# Shaping a nanobody against ribonuclease T1

The target was ribonuclease T1 from Pleosporales.

Target sequence: MRFFAMTALLGLSVSALPTVENSVVARSASPEAIAEAVAESARLYARGKDIKYASMPSSNAACPATARYGAHTYTDNQIKVAFLGGAGLTAEGKQLGTNAYPHKYNSNQVLPNGCGSETQEFPILFDNDLYTGGSVQEVPDRVLYEAKDKGKNLLIKYCGVIRHGDGRDFVNCP

Starting nanobody, numbered sequentially along the chain: QVQLVESGGGLVQAGGSLRLSCAASGSTFSTRTIGWYRQAPGKQRELVAAITNNGFTIYADSVKGRFTLSRDNAKNTVYLQMNSLKPEDTAVYYCNVLGPTDYWGQGTQVTVSS

Predicted structure:
Amino acid sequence: MRFFAMTALLGLSVSALPTVENSVVARSASPEAIAEAVAESARLYARGKDIKYASMPSSNAACPATARYGAHTYTDNQIKVAFLGGAGLTAEGKQLGTNAYPHKYNSNQVLPNGCGSETQEFPILFDNDLYTGGSVQEVPDRVLYEAKDKGKNLLIKYCGVIRHGDGRDFVNCP
Amino acid sequence: QVQLVESGGGLVQAGGSLRLSCAASGSTFSTRTIGWYRQAPGKQRELVAAITNNGFTIYADSVKGRFTLSRDNAKNTVYLQMNSLKPEDTAVYYCNVLGPTDYWGQGTQVTVSS
Repeated sequence: MRFFAMTALLGLSVSALPTVENSVVARSASPEAIAEAVAESARLYARGKDIKYASMPSSNAACPATARYGAHTYTDNQIKVAFLGGAGLTAEGKQLGTNAYPHKYNSNQVLPNGCGSETQEFPILFDNDLYTGGSVQEVPDRVLYEAKDKGKNLLIKYCGVIRHGDGRDFVNCP
Repeated sequence: QVQLVESGGGLVQAGGSLRLSCAASGSTFSTRTIGWYRQAPGKQRELVAAITNNGFTIYADSVKGRFTLSRDNAKNTVYLQMNSLKPEDTAVYYCNVLGPTDYWGQGTQVTVSS
């Protein structure tokens, strides 16, 4: 009761399902929308689920040169560390940095391994194996993985490495 | 929050073997990837090996074929079997959850004499 002001925010629990996203749409400076997204993520990936890795990185990934960044090849170990680091955070419902990584990958680009709408993205660094929450202005590359809730299991599948291209698209790092 | 305690370090001659143990307490052992790291004097801490909750392993190139990581979830313990040890393996060894962290235990010293 004493915390009505904090959460009950009110009528959010009362909002009709189609309109719950209203506060999220206004999100660009809305702490409430961010807090709701974090809380929902935590509820979906509550501690105690067994993580099952349906696939793992198994080879290097070669990101092509773009106008802003030279070609770069990540070793399979660098990719595994970034993938496992991101997947662990997803399983705990945690996010890093002002851009809140890992978060949902929101492109319609077709991914290797048939990954779809449950795909997450997490930064992978040129000279550091694990992103810790800093600026991504100079971090063009992402490891992608799909995370599906399968009841008592969280099924995690590696989807590949991608690079921000010169325009609005991403390129695969084969 | 997981707390991890390293043990099993010691002095060994080159070519010898040691087995390190990482005993965990707390709630997240069964869901997280556990890594072994090492830090030689004057060098940065580096990942040596990691094992997922279901037994998938990764190894640094410098230790592949010599080190073997295993996990006993019933005992909340990870083991690093180190064979064919070299003087270059001399370091303080730490275990930790794979992921961003500033929290480190005391580690266990491994010294390989030539």

All structures and binding effects here were computed, and it would take experiments to confirm them.

## CDR2 and its neighbouring loops

The first trial combined p.Thr28Pro in CDR1 with p.Thr52Glu and p.Phe56Val in CDR2. Honestly, the mutant looked like a big step backward in predicted binding. The binder's Thr52 had rested against target Tyr53 and Leu84, Phe56 had covered target Met56, and Thr28 had only grazed the surface. The variant could not be placed reliably. A charge beside a hydrophobic patch may have been costly, though the other mutations could share the blame. The starting design remained the baseline.

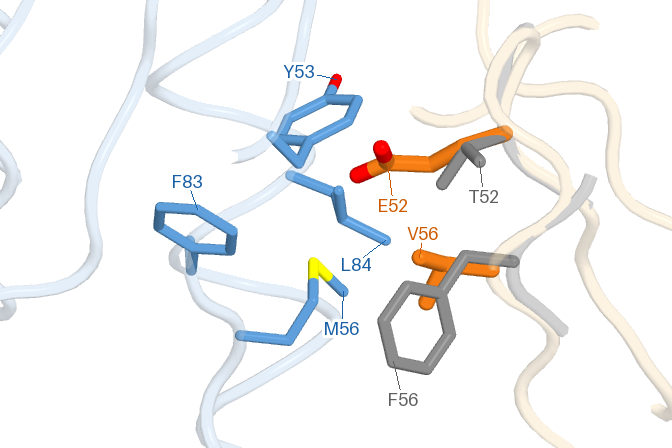
The p.Thr52Glu and p.Phe56Val mutations on the earlier pose, with old side chains gray, new ones orange, and target Tyr53, Met56 and Leu84 blue. Here and below, any dashes link polar atoms that lie close in one sampled model; the text follows the consensus of the predictions, so the two can differ.

Next came p.Phe56Gly in CDR2 with p.Leu98Pro and p.Gly99Ser in CDR3. What they did, basically, was sharply reduce modelled binding. Glycine removed the ring that had met target Met56, while proline replaced a leucine lying against target Leu84 and probably constrained the loop. The binder's Gly99 had just brushed target Leu130. No convincing complex emerged.

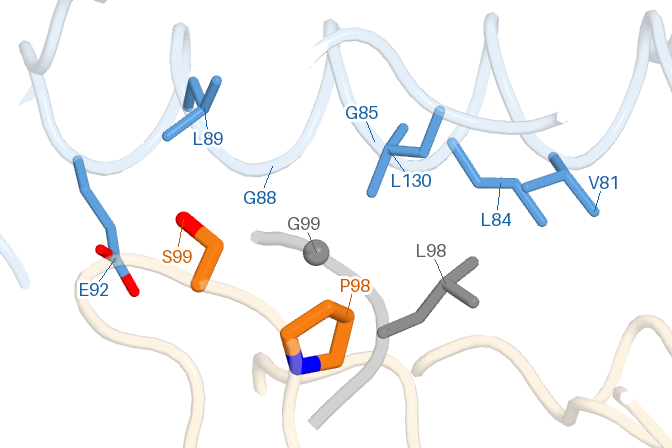
The p.Leu98Pro and p.Gly99Ser mutations on the earlier pose, near target Leu84, Gly85 and Leu130.

A mutant carrying p.Ser27Gln and p.Arg32Ile in CDR1 and p.Asn53Ile in CDR2 was expected to bind less avidly than the baseline. The binder's Ser27 had no stable partner, but Arg32 had formed a salt bridge with target Glu92, and Asn53 a hydrogen bond to the backbone of target Ile51. An isoleucine side chain can supply neither, which may explain why the variant's position became uncertain.

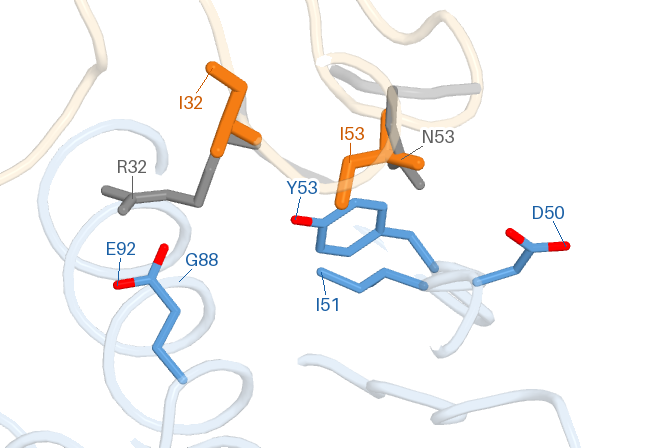
The p.Asn53Ile and p.Arg32Ile mutations on the earlier pose, with target Asp50, Ile51 and Glu92.

So, p.Arg32Tyr, p.Thr52Trp and p.Phe56Val versus the baseline: the variant was predicted to bind far more weakly. It had no dependable binding mode, leaving the old contacts as the only clues. Tyrosine lacked the positive charge that had complemented target Glu92, tryptophan may have crowded target Tyr53 and Leu84, and valine offered less reach toward target Met56.

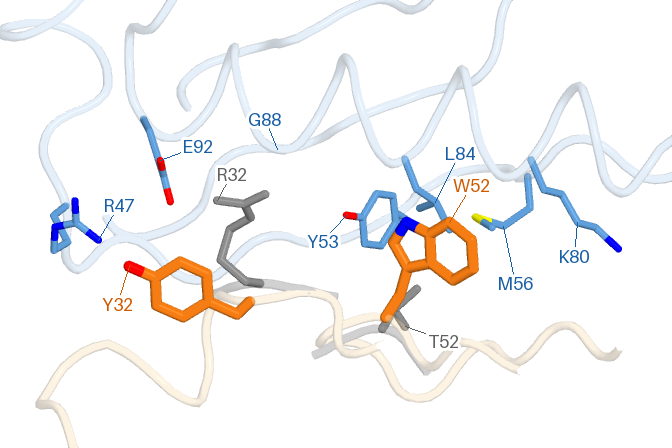
The p.Thr52Trp and p.Arg32Tyr mutations on the earlier pose, with target Tyr53, Leu84 and Glu92.

## CDR1 and the tip of CDR3

In terms of predicted binding, p.Ser27Gly and p.Thr28Met in CDR1 with p.Pro100Leu in CDR3 were a large improvement over the baseline. The nanobody adopted a different pose. Its Gly27 still had no steady partner, but the longer Met28 reached target Gly48. Where Pro100 had sat against target Leu96, Leu130 and Thr132, Leu100 lightly touched target Leu89, Glu92 and Lys94.

Such light contacts hardly explained so large a gain. Releasing proline's backbone constraint may have let the whole interface settle differently, but this trial could not assign credit. All three mutations entered the baseline.

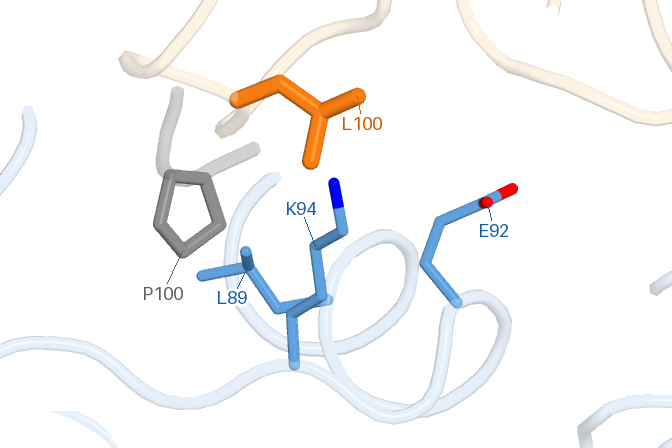
The p.Pro100Leu mutation beside target Leu89, Glu92 and Lys94, with the old binder laid onto the new pose.

Under p.Thr31Ile in CDR1 and p.Asn54Asp and p.Phe56Trp in CDR2, computed binding was worse. The binder's Ile31 kept threonine's contact with target Asp50 and added Gly48. Trp56 likewise retained target Met56 and Lys80 and added Leu84, while position 54 stayed unengaged. However, the binder's Met28 lost its hold on target Gly48. The larger side chains may have gained their contacts at a neighbour's expense.

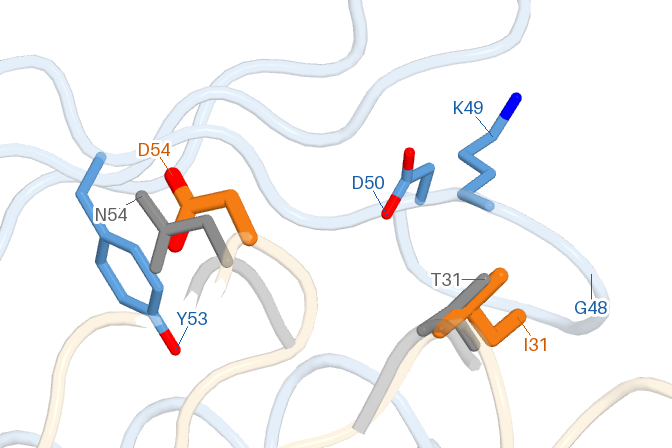
The p.Thr31Ile and p.Asn54Asp mutations with target Gly48, Asp50 and Tyr53.

## The target helix and nearby loops

The following trial brought together p.Asn53Lys and p.Ile58Leu in CDR2 and p.Leu98Phe in CDR3. Honestly, the prediction looked like a major step backward. The binder's Leu98 had fitted against target Leu84, Gly85 and Leu130, where a rigid ring might not fit. Lysine probably disrupted the short hydrogen bond to target Ile51, and leucine changed the branching of the side chain facing target Lys80 and Leu84. No trustworthy pose was available to check these ideas.

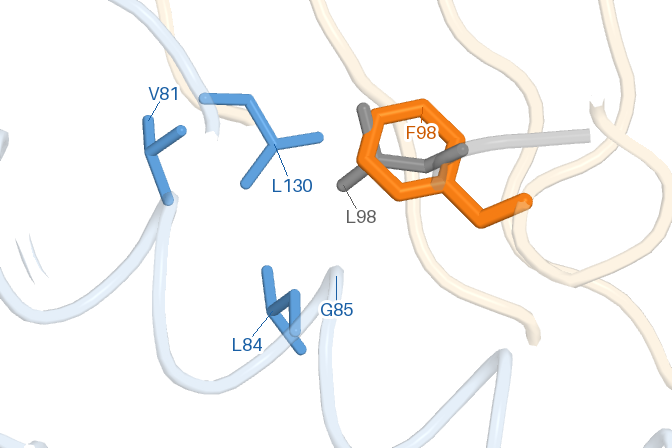
The p.Leu98Phe mutation on the earlier pose, among target Val81, Leu84, Gly85 and Leu130.

What p.Asn53Arg, p.Leu98Ile and p.Gly99Ala did, basically, was cut predicted binding severely. Again the complex was poorly defined. Arginine was much longer than the asparagine that had bonded to target Ile51. The CDR3 mutations were subtler, but both put bulk near the backbone, where the loop approached target Gly85 and Leu130 and space may have been scarce.

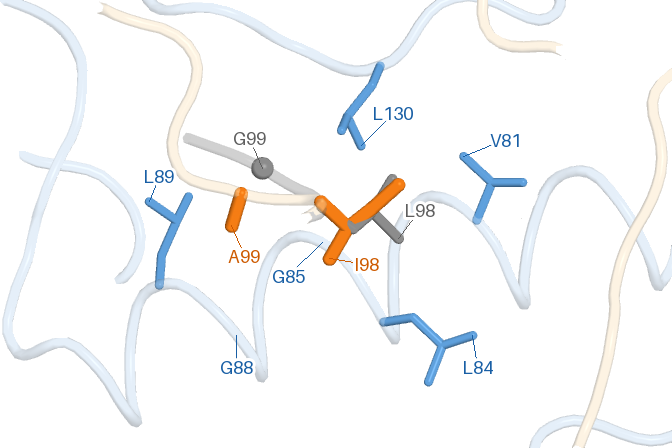
The p.Leu98Ile and p.Gly99Ala mutations on the earlier pose, with target Leu84, Gly85, Leu89 and Leu130.

The mutant with p.Phe56Leu and p.Tyr59Val in CDR2 and p.Thr101Ile in CDR3 was expected to bind more avidly than the baseline. The binder's Thr101 had contacted target Thr132, and Ile101 reached target Leu96 as well, plausibly because swapping a hydroxyl for hydrocarbon suited that leucine.

CDR2, meanwhile, loosened. Leu56 only skimmed target Met56, whereas phenylalanine had leaned on both Met56 and Lys80, and the hydrogen bond from the binder's backbone at position 59 to target Asn77 faded to a light touch. The CDR3 gain may have outweighed these losses. All three mutations were carried forward.

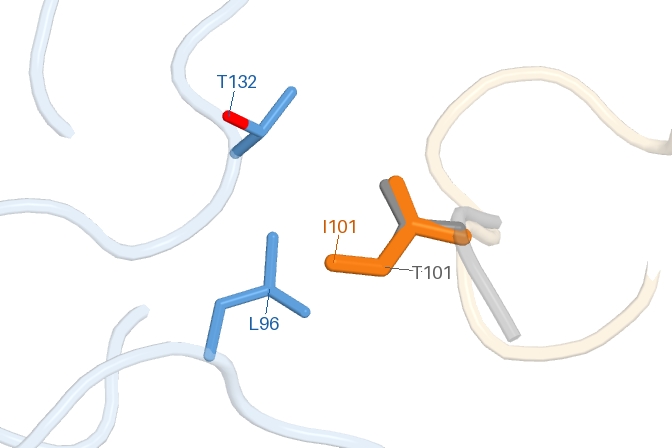
The p.Thr101Ile mutation with target Leu96 and Thr132.

So, p.Met28Tyr, p.Asn53Met and p.Leu98Tyr versus this new baseline: modelled binding was far weaker. The binder's Met28 had been only grazing target Glu92, but Asn53 had been hydrogen-bonding to target Asp50 and the Ile51 backbone, a role methionine fills poorly. Tyrosine at 98 also brought a large, polar-tipped ring to target Leu84, Gly85 and Leu130. Either change could explain why no clear pose was found.

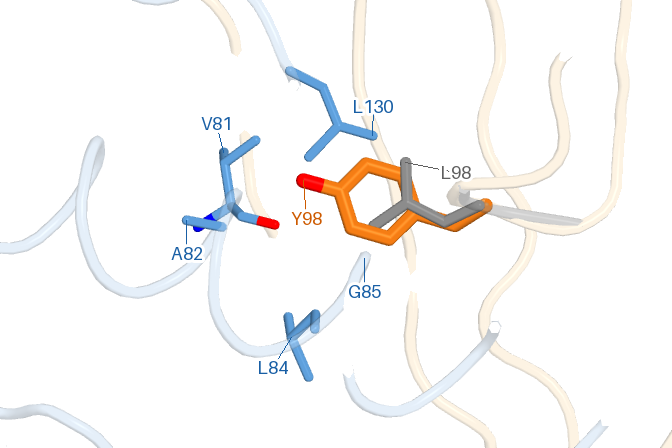
The p.Leu98Tyr mutation on the earlier pose, near target Val81, Leu84, Gly85 and Leu130.

## CDR1 and the strand at target Asp50

In terms of computed binding, p.Thr31Ser alone was an improvement over the baseline. Serine lay against target Asp50 just as threonine had, and the binder's Met28 now gained a contact with Asp50 too. Removing a methyl group while keeping the hydroxyl may have let CDR1 sit more snugly along the strand. Ser31 joined the baseline.

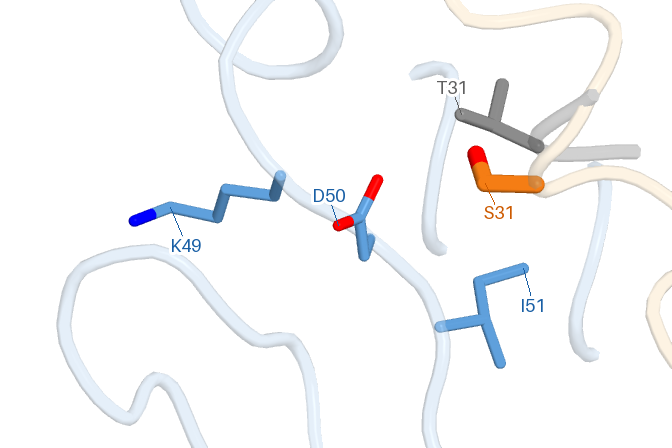
The p.Thr31Ser mutation beside target Lys49, Asp50 and Ile51.

Under p.Met28Thr, p.Ser31Ile and p.Leu56Trp, predicted binding was much worse. The binder's Met28 had spanned target Gly48 and Asp50, but the shorter threonine found no lasting contact. Ile31 merely brushed target residues 48 to 50, and Trp56 met target Met56 where leucine had met Lys80. The pose shifted, consistent with CDR1 losing its grip.

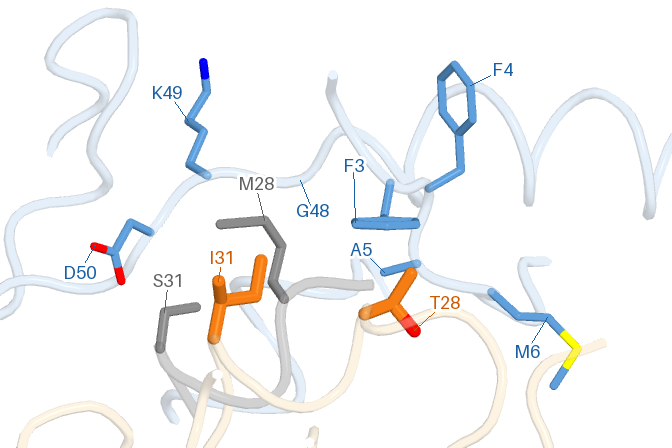
The p.Met28Thr and p.Ser31Ile mutations with target residues including Gly48, Lys49 and Asp50.

The p.Ser31Ile, p.Asn54Asp and p.Leu56Trp mutant was expected to bind far less avidly than the baseline. Its shifted pose did offer new contacts. The previously idle binder position 54 hydrogen-bonded to the backbone of target Tyr53, Thr52 met that same tyrosine, Ile58 reached target Leu84, and Trp56 traded target Lys80 for Met56.

But Ile31 made only glancing contact, Met28 left target Gly48 and Asp50, and Arg32 lost a hydrogen bond to the backbone of target Lys49. The additions in CDR2 apparently could not pay for the losses in CDR1.

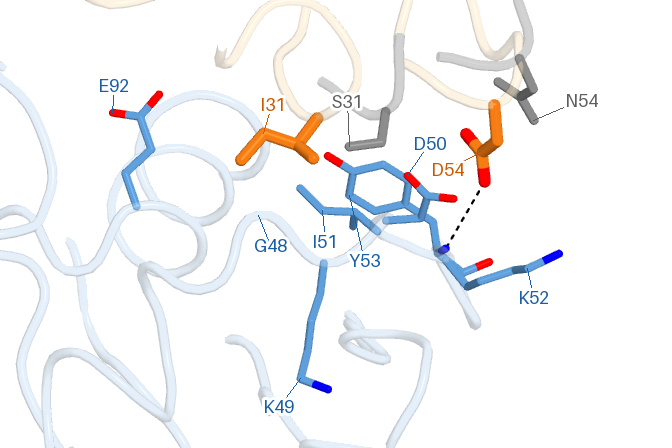
The p.Ser31Ile and p.Asn54Asp mutations with target Lys49, Asp50, Ile51 and Tyr53.

## CDR3 and the patch around target Leu89 and Glu92

Then p.Ser31Ile and p.Asn54Asp were paired with p.Leu100Pro. Honestly, this mutant looked like a large step backward in the prediction. The binder's Leu100 had by now been resting against target Leu89, Glu92 and Lys94, whereas proline faced Leu89, Leu96 and Leu130. As the pose moved, Asp54 again bonded to the backbone of target Tyr53, and binder residues 32, 52 and 56 picked up packing contacts. Yet Ile31 disengaged, Met28 lost its partners and Arg32 released target Lys49, suggesting the same poor trade.

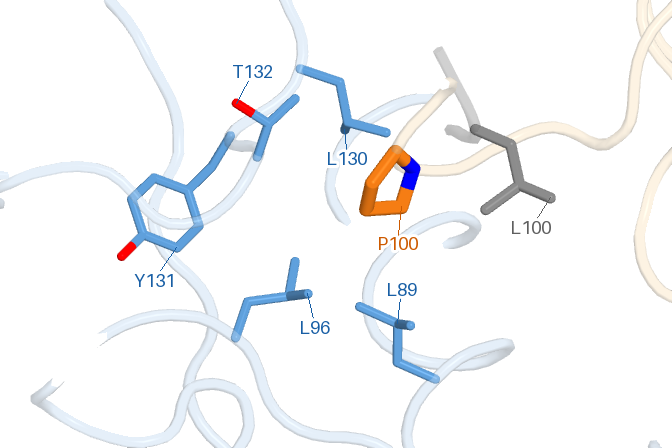
The p.Leu100Pro mutation near target Leu89, Leu96, Leu130 and Thr132, with the old binder laid onto the new pose.

What p.Ser31Ile, p.Leu56Trp and p.Leu100Pro did, basically, was greatly reduce computed binding. Pro100 kept target Leu89 but exchanged Glu92 and Lys94 for Leu96, Trp56 turned from target Lys80 to Met56, and Ile31 scarcely reached the strand. In the altered pose, binder Thr52 met target Tyr53 and the Val59 backbone bonded to target Asn77. Met28, though, swung from target Gly48 and Asp50 to Glu92, and Arg32 again lost its bond to target Lys49. Every Ile31 variant had fared poorly, although that mutation was never tested alone.

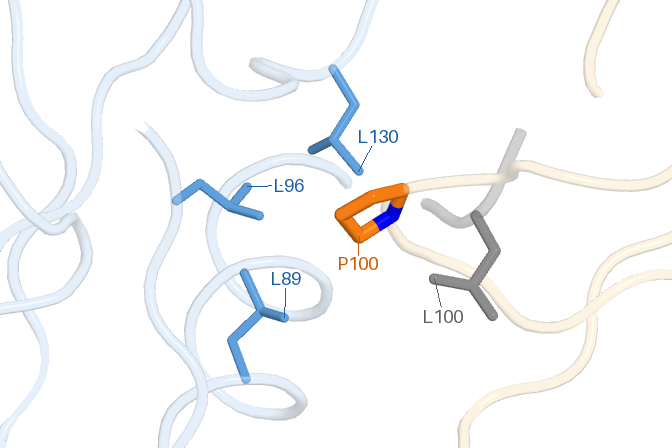
The p.Leu100Pro mutation with target Leu89, Leu96 and Leu130, the old binder superimposed on the new pose.

So, p.Leu100Pro by itself versus the baseline: the variant was predicted to bind far more weakly. Without the leucine that had lain along target Leu89, Glu92 and Lys94, the nanobody had no well-defined placement. This isolated position 100 as important. Leucine probably suited the site because it could cover both a target leucine and the hydrocarbon stems of charged side chains, while proline was shorter and restricted the backbone.

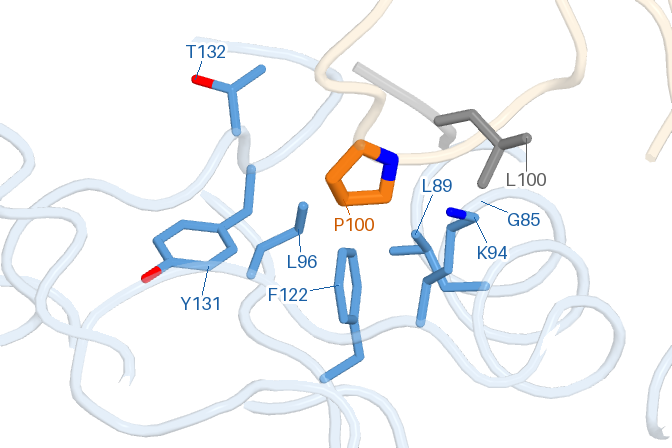
The p.Leu100Pro mutation on the earlier pose, near target Leu89, Lys94 and Leu96.

In terms of modelled binding, p.Ser31Ala, p.Leu98Gly and p.Gly99Phe were a big step backward from the baseline. Alanine removed the hydroxyl near target Asp50, and glycine deleted the side chain that had covered target Leu84, Gly85 and Leu130. Phenylalanine next door did not rescue the design and may have clashed with the helix, but the structure was too uncertain to tell.

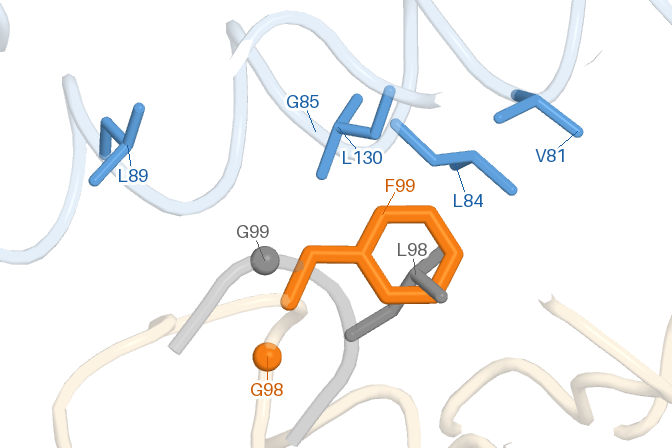
The p.Gly99Phe and p.Leu98Gly mutations with target Leu84, Gly85, Leu89 and Leu130.

Under p.Arg32Tyr, p.Ile58Leu and the CDR3 mutation p.Asp102Asn, predicted binding was far worse. The binder's Arg32 and Asp102 had formed salt bridges with target Glu92 and Lys94, respectively, and both replacements were neutral. Leucine also reshaped the side chain nestled against target Asn77, Lys80 and Val81. No reliable complex resulted, with lost charge pairing a plausible but unproven cause.

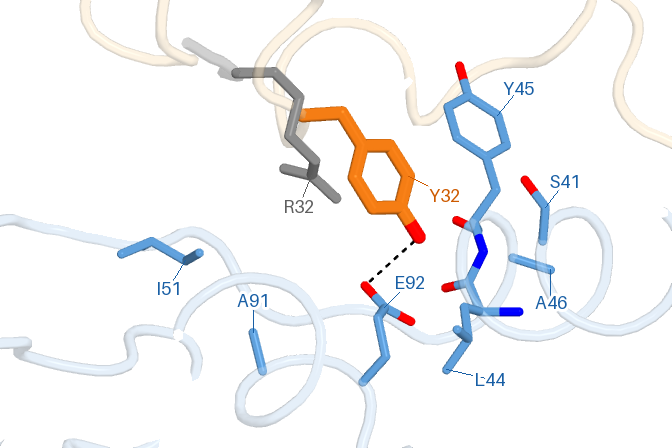
The p.Arg32Tyr mutation with target residues including Ile51, Ala91 and Glu92.

## The whole interface

The best design was the baseline reached with p.Thr31Ser, which also carried p.Ser27Gly, p.Thr28Met, p.Phe56Leu, p.Tyr59Val, p.Pro100Leu and p.Thr101Ile. It was predicted to bind far better than the starting nanobody, with a confidently modelled interface.

Final sequence: QVQLVESGGGLVQAGGSLRLSCAASGGMFSSRTIGWYRQAPGKQRELVAAITNNGLTIVADSVKGRFTLSRDNAKNTVYLQMNSLKPEDTAVYYCNVLGLIDYWGQGTQVTVSS

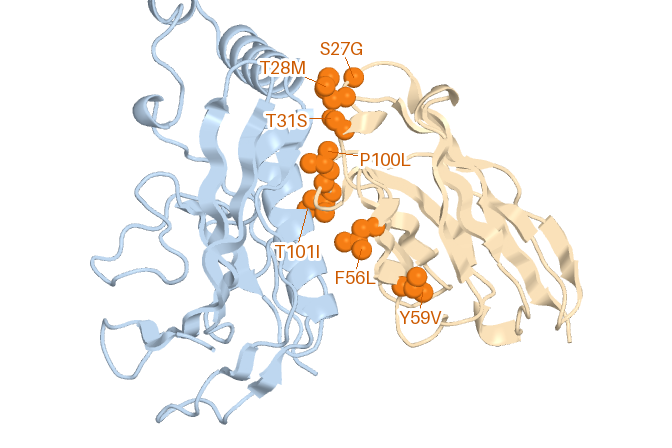
The final complex, with the target pale blue, the binder pale orange and side chains that differ from the start as orange spheres.

The predictions favored an aliphatic CDR3, with Leu98 on target Leu84, Gly85 and Leu130, a small Gly99, Leu100 along target Leu89, Glu92 and Lys94, and Ile101 on target Leu96 and Thr132. Around it, they favored complementary charges, with binder Arg32 facing target Glu92 and binder Asp102 facing target Lys94.

Along target residues 48 to 51, the preferred binder offered a long, flexible Met28, a small, polar Ser31 and an Asn53 able to hydrogen-bond to the backbone. Its medium-sized Leu56 and Ile58, helped by Thr33, Thr52 and framework Leu47, covered the target helix from Asn77 to Leu84.

The firmest predicted preferences were serine over threonine at 31 and leucine over proline at 100, since each was tested alone. Combined mutations argued more tentatively against neutralizing the salt bridges, replacing Asn53 or Leu98, adding bulk at 31, 52 or 99, and putting tryptophan at 56. New contacts elsewhere did not improve predicted binding when CDR1 lost its hold around target Asp50.